# Mutating a minibinder against a Burkholderia DUF4259 protein

The starting design was a largely helical minibinder of 81 residues that could not be placed with confidence on its target, a DUF4259 domain-containing protein from Burkholderia. All structures and binding effects described here were computed, not measured.

Target sequence: MGAWGFEPWGNDESVSWFAKFIKSCNLTMVKDSFDNFNEADEVKYEQIRAACYILQFLAKPYIWQQDEKNGDAKKLLERGVEILGNMINPPNSKWTFLEMWDSEDGIIGSVESQIFELKKCLSEWKA

Starting binder: PPRRYARDPRENRAEARARAERNREENRRILEEAQREQREALERGEHVSPLAEKRVRIVAILYEQAGGAFSPELLRSILFD

Predicted structure:
């Protein structure tokens, strides 16, 4: 119950999100997670972390053979980088991610690693 | 409410890692079974749904990175339910 690691899969909320995503196997759930994000809802932070983890692997055409992901995938990558960045560098006091994790260095490092991976994916997409 | 992430009263991280390693080992077998069943069905000329194929592929990707994060019971439900 709760968390056992700082990785995006090291908590119950992320694992529940992954289980639901795997059953549906489509990017609509990823997009909906970004669209429904609200910094006042603490469960949304870990759902975004899970969605961003999926995105780093699945925002590539060769994984989704038949899927159409042009502008949408790039927009999701950009949005993920922005949200993750605000989690560890909050623009105002409404962002409670660090408080939720008691500002542990491990969670900051984990989020920084996710941002790095998403930026790497972004650099591979053409305009 | 998930406010207890950083102060989870769980056992030390070494025990969490050992549990994850046991889960990883069992989940490998479960994934291999699902892959084998799909391969054998195709060899017999049977239909394998596109959703089932995509599900196994996504789990294989997640297993490489997070194979210990899922309980074997959950993974089995995802792949065989």
């Amino acid at each position: 119950m709760g968390a056992w690691g700082f990785e995006p899969w090291g908590n119950d909320e992320s694992v529940s999100w992954f289980a639901k995503f795997i059953k549906s196997c489509n990017l609509t759930m990823v997009k909906d997670s970004f669209d429904n994000f609200n910094e006042a809802d603490e469960v949304k932070y870990e759902q975004i972390r899970a969605a961003c983890y999926i995105l780093q692997f699945l925002a590539k055409p060769y994984i989704w053979q038949q899927d159409e992901k042009n502008g949408d995938a790039k927009k999701l990558l950009e949005r993920g980088v922005e949200i993750l960045g605000n989690m560890i560098n909050p623009p105002n006091s409404k962002w409670t991610f660090l408080e939720m994790w008691d500002s542990e260095d491990g969670i900051i490092g984990s989020v920084e690693s996710q941002i790095f991976e998403l930026k790497k994916c972004l650099s591979e997409w053409k305009a | 409410p998930p406010r207890r992430y950083a102060r989870d009263p769980r056992e030390n991280r070494a025990e969490a890692r050992a549990r994850a390693e046991r889960n990883r080992e069992e989940n490998r077998r479960i994934l291999e079974e699902a892959q084998r069943e799909q391969r054998e069905a195709l060899e017999r000329g049977e239909h394998v749904s596109p959703l089932a194929e995509k599900r196994v592929r996504i789990v294989a990707i997640l297993y490489e990175q997070a194979g210990g994060a899922f309980s074997p019971e959950l993974l089995r439900s995802i792949l065989f339910d």

Each mutant was made from the template, meaning the best design so far, and compared with it.

1. The predicted verdict on R3K/R57Q was steady binding. Neither the conservative swap in the binder's N-terminal loop nor the loss of charge in helix 2 produced a reliable pose, and the starting design remained the template.

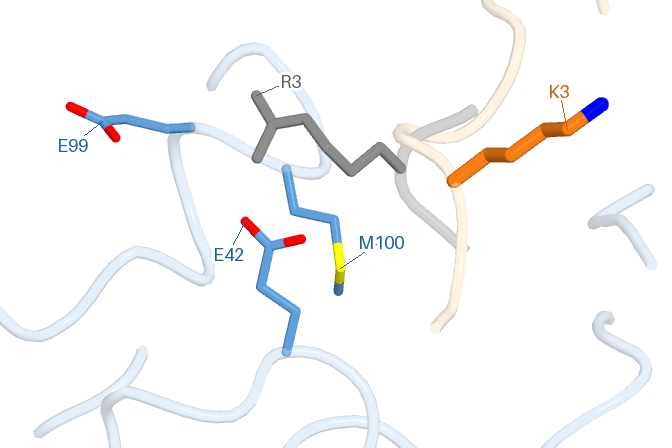
R3K near target E42, E99 and M100, with the old side chain gray, the new one orange and target residues blue. Each close-up shows one of several predicted models, with close polar atoms joined by dashes; the text goes by what most predictions agree on, which may be fewer bonds.

2. R10Q/F70Q weakened predicted affinity and was dropped. It removed a charge from helix 1 and an aromatic ring from the loop after helix 2, but with neither design convincingly docked, contacts could not explain the loss.

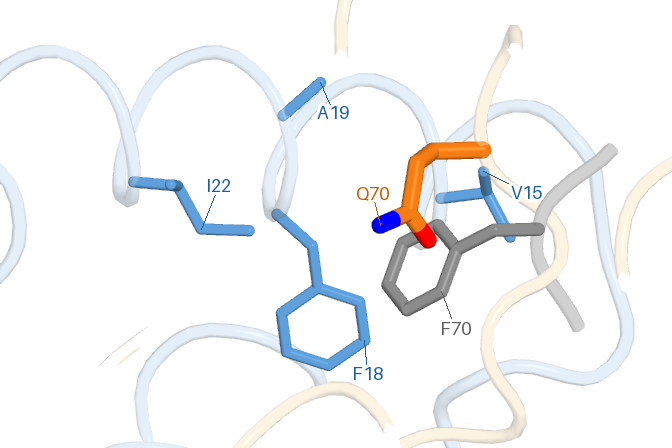
F70Q with target V15, F18, A19 and I22.

3. The short version for A66M/I78T was better predicted binding. A defined pose emerged, with binder loop residue M66 against target W9, F18 and Y53, and T78 in helix 3 against target I22. A long, flexible methionine plausibly filled that aromatic patch better than alanine could, although the two mutations were never separated. This mutant became the template.

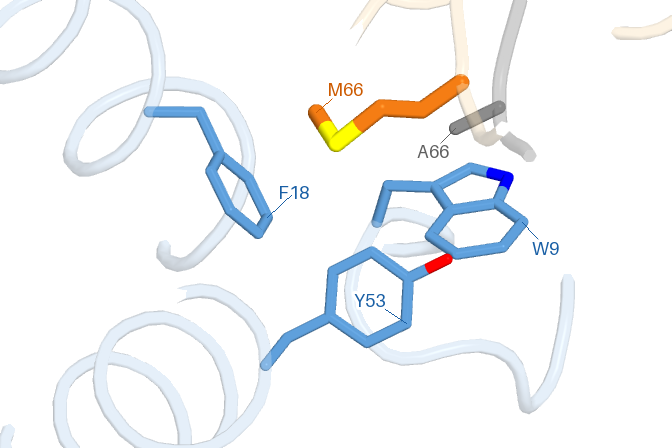
A66M with target W9, F18 and Y53.

4. Following R57L/Q65R, the modelled complex showed essentially unchanged binding, so the template stood. Binder position 57 made no lasting contact as either residue. In the loop, R65 still lay against target Y53 and F57 but lacked the glutamine's hydrogen bond to Y53, suggesting that this bond contributed little.

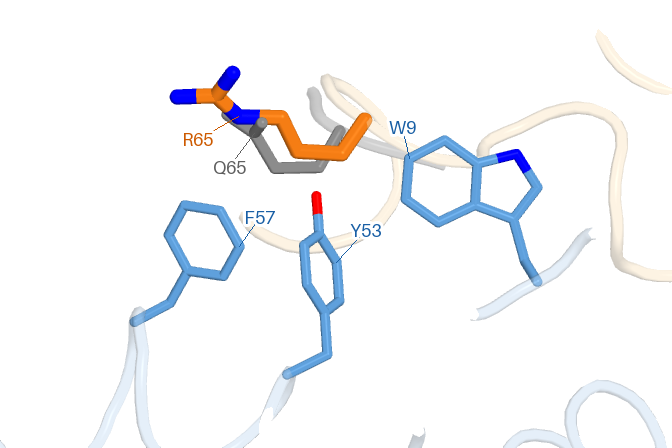
Q65R with target W9, Y53 and F57.

5. With R4E/R7F in place, predicted binding stayed level, and neither helix 1 mutation was kept. Reversing the charge at position 4 broke a salt bridge to target D102. F7 reached target A3, where arginine had found no stable partner, while binder Y5 lost its own contact with A3. Gains and losses may have cancelled.

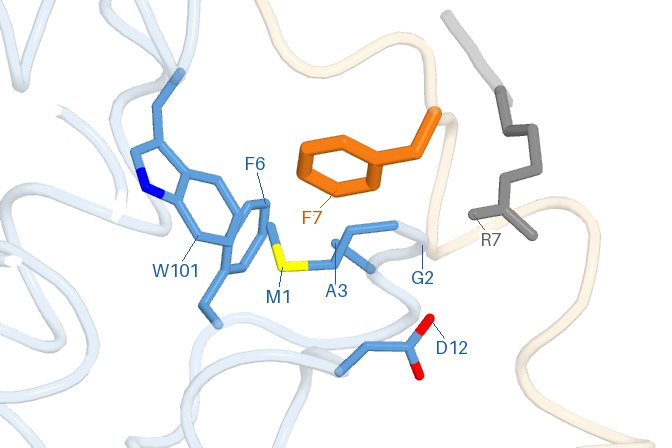
R7F with target M1, G2, A3, F6, D12 and W101.

6. With L62W, the binder's predicted hold loosened, and the mutation was discarded. The helix 2 leucine had nestled among target F21, I22 and I54, whereas the mutant could no longer be placed reliably. The indole was probably too bulky for this hydrophobic site.

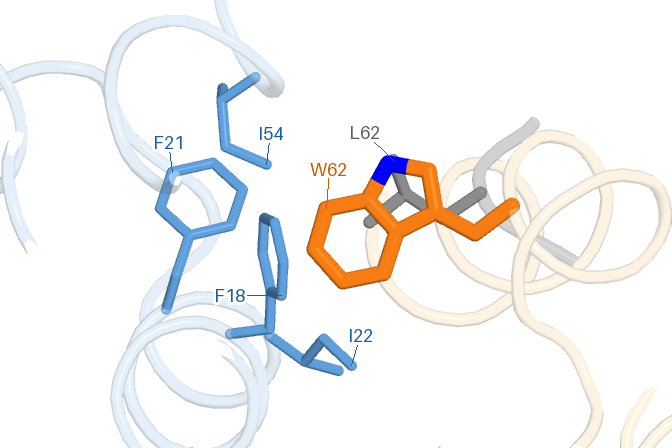
L62W with target F18, F21, I22 and I54.

7. For R13I, the computed verdict was steady binding, leaving the template as it was. The helix 1 arginine had rested on target W4, which the shorter isoleucine only grazed. A new salt bridge from binder R3 to target D102, and packing of binder Y5 on target N11, may have compensated.

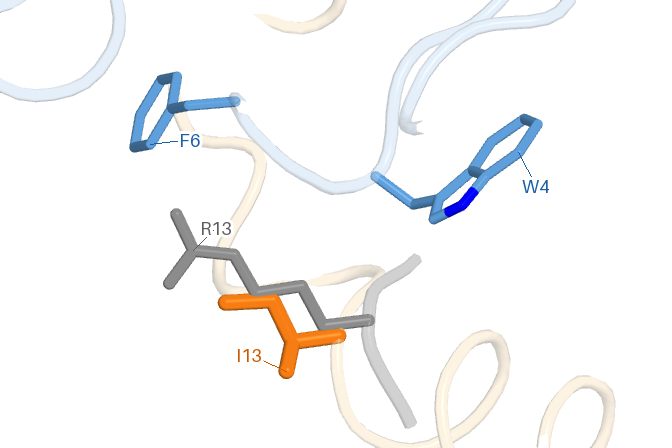
R13I with target W4 and F6.

8. R19L left predicted affinity about where it was and was not retained. This helix 1 arginine had merely brushed target W4, and leucine made no persistent contact, as might be expected at the rim of an interface.

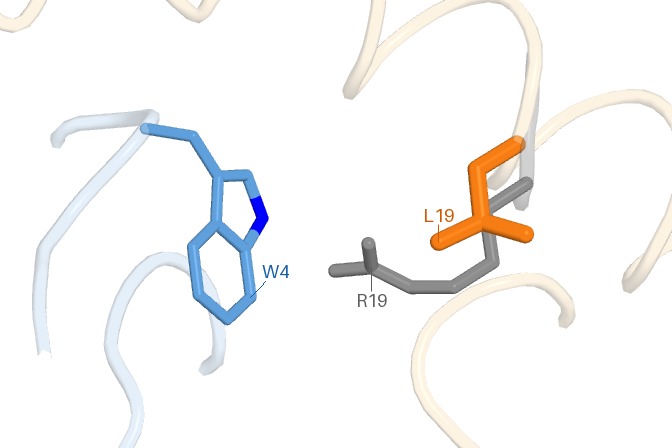
R19L with target W4.

9. For R4K, in short, the prediction was no real change, and the template kept its arginine. Lysine preserved the salt bridge to target D102 and also packed against it, so either positive side chain seemed to serve.

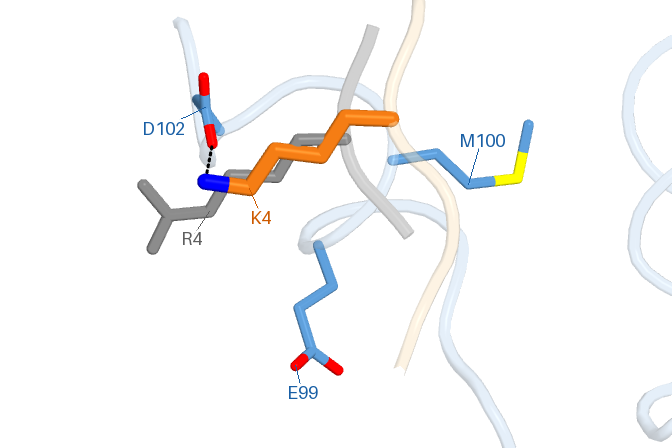
R4K with target E99, M100 and D102.

10. Following R55M, the complex showed impaired binding in the model, and R55 stayed. Both side chains reached from helix 2 to target C25, and binder I58 even gained contact with target W64. The contacts therefore did not explain the preference for arginine.

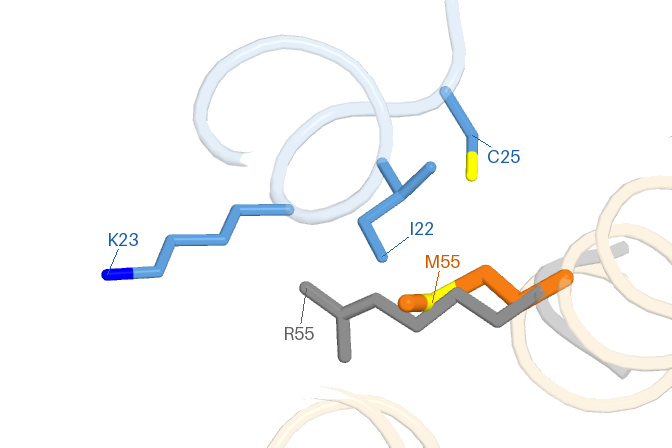
R55M with target I22, K23 and C25.

11. With P9Y in place, predicted binding rose sharply. The helix 1 proline had had no regular partner, but Y9 lay across target W4, G5 and F6 and formed a backbone-to-backbone hydrogen bond with A3. Replacing proline frees a backbone NH, which may have allowed that bond while the ring added buried surface. Nearby, binder Y5 picked up target N11, and binder A6 gained a backbone hydrogen bond to target M100 and packing on W101. P9Y joined the template.

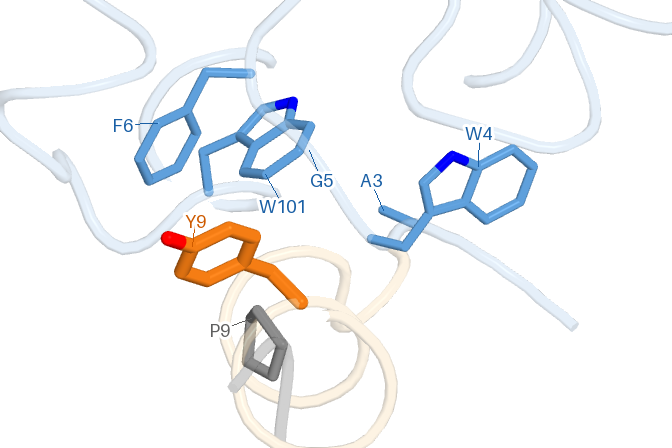
P9Y with target A3, W4, G5, F6 and W101.

12. With R3P, the modelled grip on the target slackened, so R3 was retained. The loop arginine had leaned on target E42, while proline scarcely reached target M100. Losing a long, positive side chain near an acidic surface could have been the cost, as could stiffening the backbone.

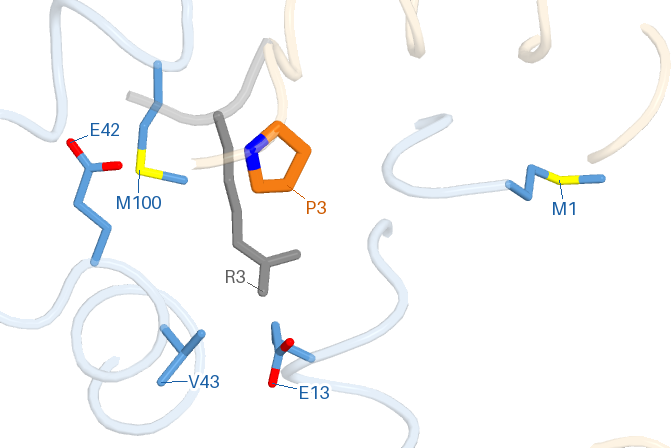
R3P with target M1, E13, E42, V43 and M100.

13. The verdict on D8W/S77E was much worse predicted binding, and both were dropped. In helix 1, W8 spread over target G2, A3 and W4, where aspartate had contacted only A3. Binder R4 gained a salt bridge to target E42, but binder Y5 lost target G2, and binder N12 lost its hydrogen bond to the target M1 backbone. Position 77 in helix 3 only skimmed target K23 either way. Crowding of the target's N-terminus seemed plausible, though S77E could not be excluded.

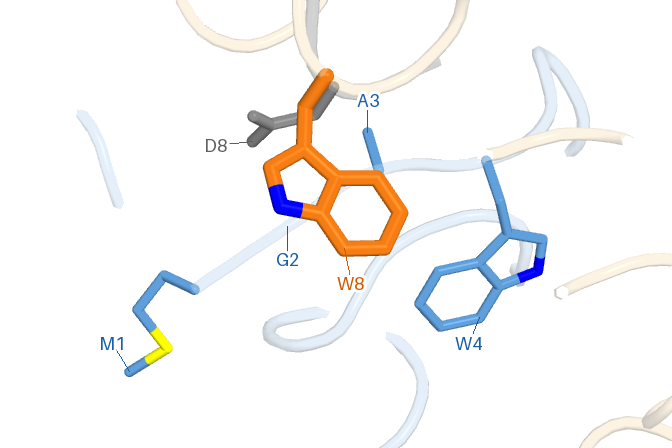
D8W with target M1, G2, A3 and W4.

14. P2M/M66Y greatly weakened predicted affinity and was set aside. Binder loop residue 2 moved from target M100 to E13, E42 and V43, while Y66 kept methionine's contacts with target W9 and F18. Hydrogen bonds from binder A6 to target M100 and binder Q65 to target Y53 disappeared, as did packing of binder V59 on target I22. Either mutation could have unsettled the fit.

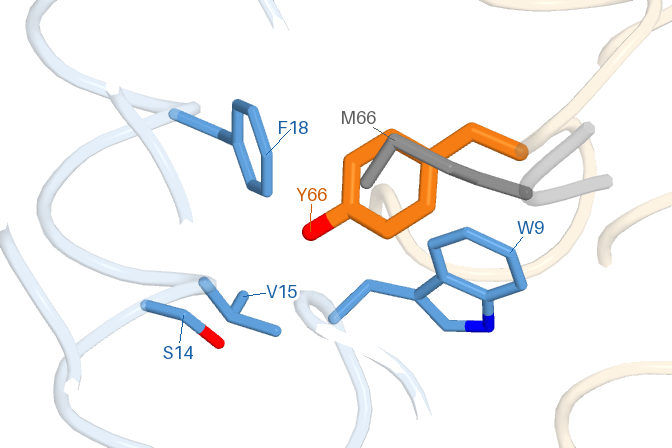
M66Y with target W9, S14, V15 and F18.

15. F70I, in brief, was expected to bind worse and was not kept. The loop phenylalanine had covered target F18 and I22, but isoleucine made no sustained contact, probably for lack of reach. New contacts from binder R3 and Y5 around target D12 and E13 apparently did not make up for it.

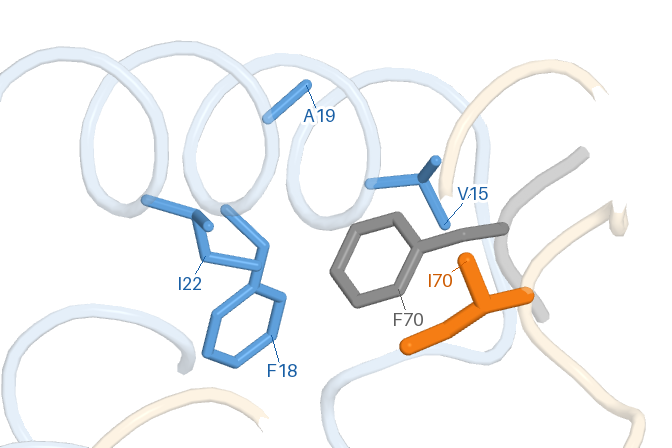
F70I with target V15, F18, A19 and I22.

16. Following Y9F, computed binding was impaired, and tyrosine stayed. The ring still covered target W4, G5 and F6, but the backbone hydrogen bond to A3 gave way to simple packing. Binder D8 and N12 lost contacts with target A3 and M1, respectively, although binder R13 gained a hydrogen bond to the target W4 backbone and binder L74 met target K23. The hydroxyl may have helped indirectly to seat this segment.

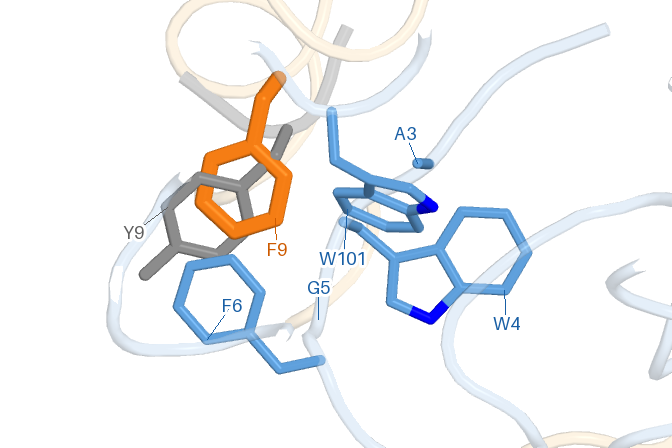
Y9F with target A3, W4, G5, F6 and W101.

17. With I61H in place, predicted binding fell, and the template was unchanged. Both helix 2 residues contacted target F57, but the more polar histidine presumably suited that nonpolar ring less well. The loss came despite added contacts from binder R3 to target E13 and binder Y5 to target D12.

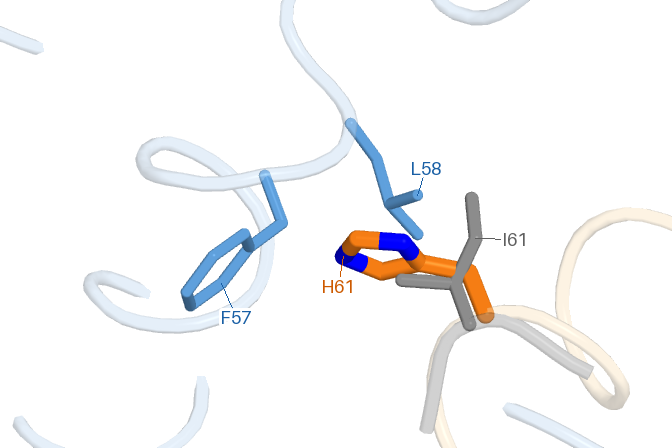
I61H with target F57 and L58.

18. With Q65P, the predicted hold tightened greatly, and the mutation was carried forward. Proline stayed against target Y53 while giving up the hydrogen bond to it and the contact with F57. Binder R55 gained packing on target K23, and binder Y5 lost target G2. These changes hardly explained so large a gain. Since arginine here had made little difference alongside R57L, proline may have acted by fixing the loop after helix 2 in a favorable shape.

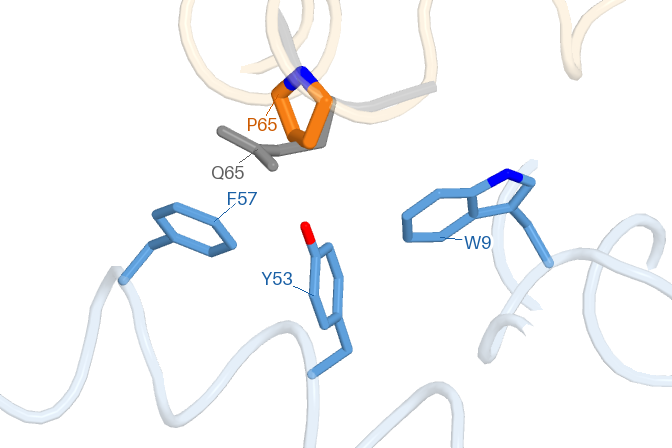
Q65P with target W9, Y53 and F57.

19. The predicted verdict on Y9L/L51A was worse binding, and neither mutation was adopted. L9 kept target W4, G5 and F6 but lost the backbone bond to A3, while trimming L51 in helix 2 removed its contact with target C25. Binder P2 and R3 also lost contacts with target E99, and binder A6 with target W101. The cost could not be apportioned between the two mutations.

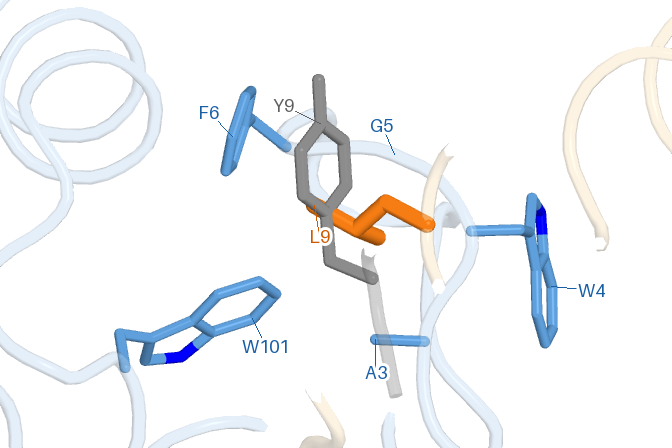
Y9L with target A3, W4, G5, F6 and W101.

The best design carried P9Y/Q65P/A66M/I78T. It had a confidently modelled interface and was predicted to bind far better than the start.

Final binder: PPRRYARDYRENRAEARARAERNREENRRILEEAQREQREALERGEHVSPLAEKRVRIVAILYEPMGGAFSPELLRSTLFD

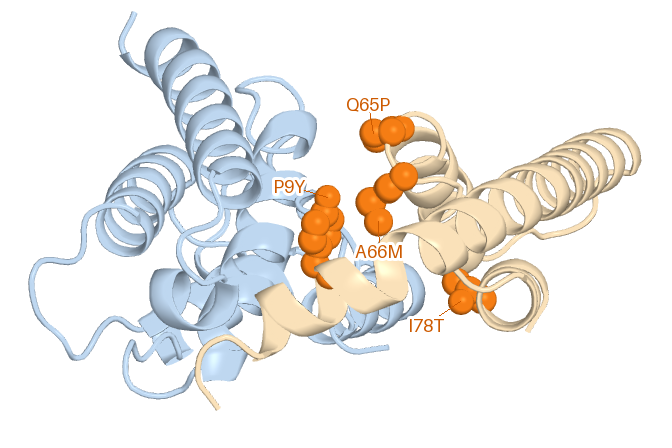
The whole final complex, with the target pale blue, the binder pale orange and side chains that differ from the start as orange spheres.

The predictions favored a binder that engaged two regions of this target. At the first, the target's N-terminal loop and E99–W101 segment offered backbone hydrogen bonds, which binder R3 made with E99, Y5 and A6 with M100, and Y9 with A3. Tyrosine was preferred at binder position 9 over both proline and phenylalanine. Around this site, binder R3, R4 and R10 paired with target D102, E42 and E104, although position 4 had tolerated substitution in an earlier template.

The second region was mostly hydrophobic, and the predictions favored nonpolar side chains of matching size: binder I61 on target F57, L62 on I54, M66 among W9, F18 and Y53, and F70 on I22. They also favored proline at binder position 65 and arginine at 55, while T78 lay on target I22 and K23 with its own contribution untested. They argued against proline at binder positions 3 and 9, histidine at 61, tryptophan at 62 and loss of the ring at 70, and more tentatively, from paired mutations, against large aromatics at 8 and 66.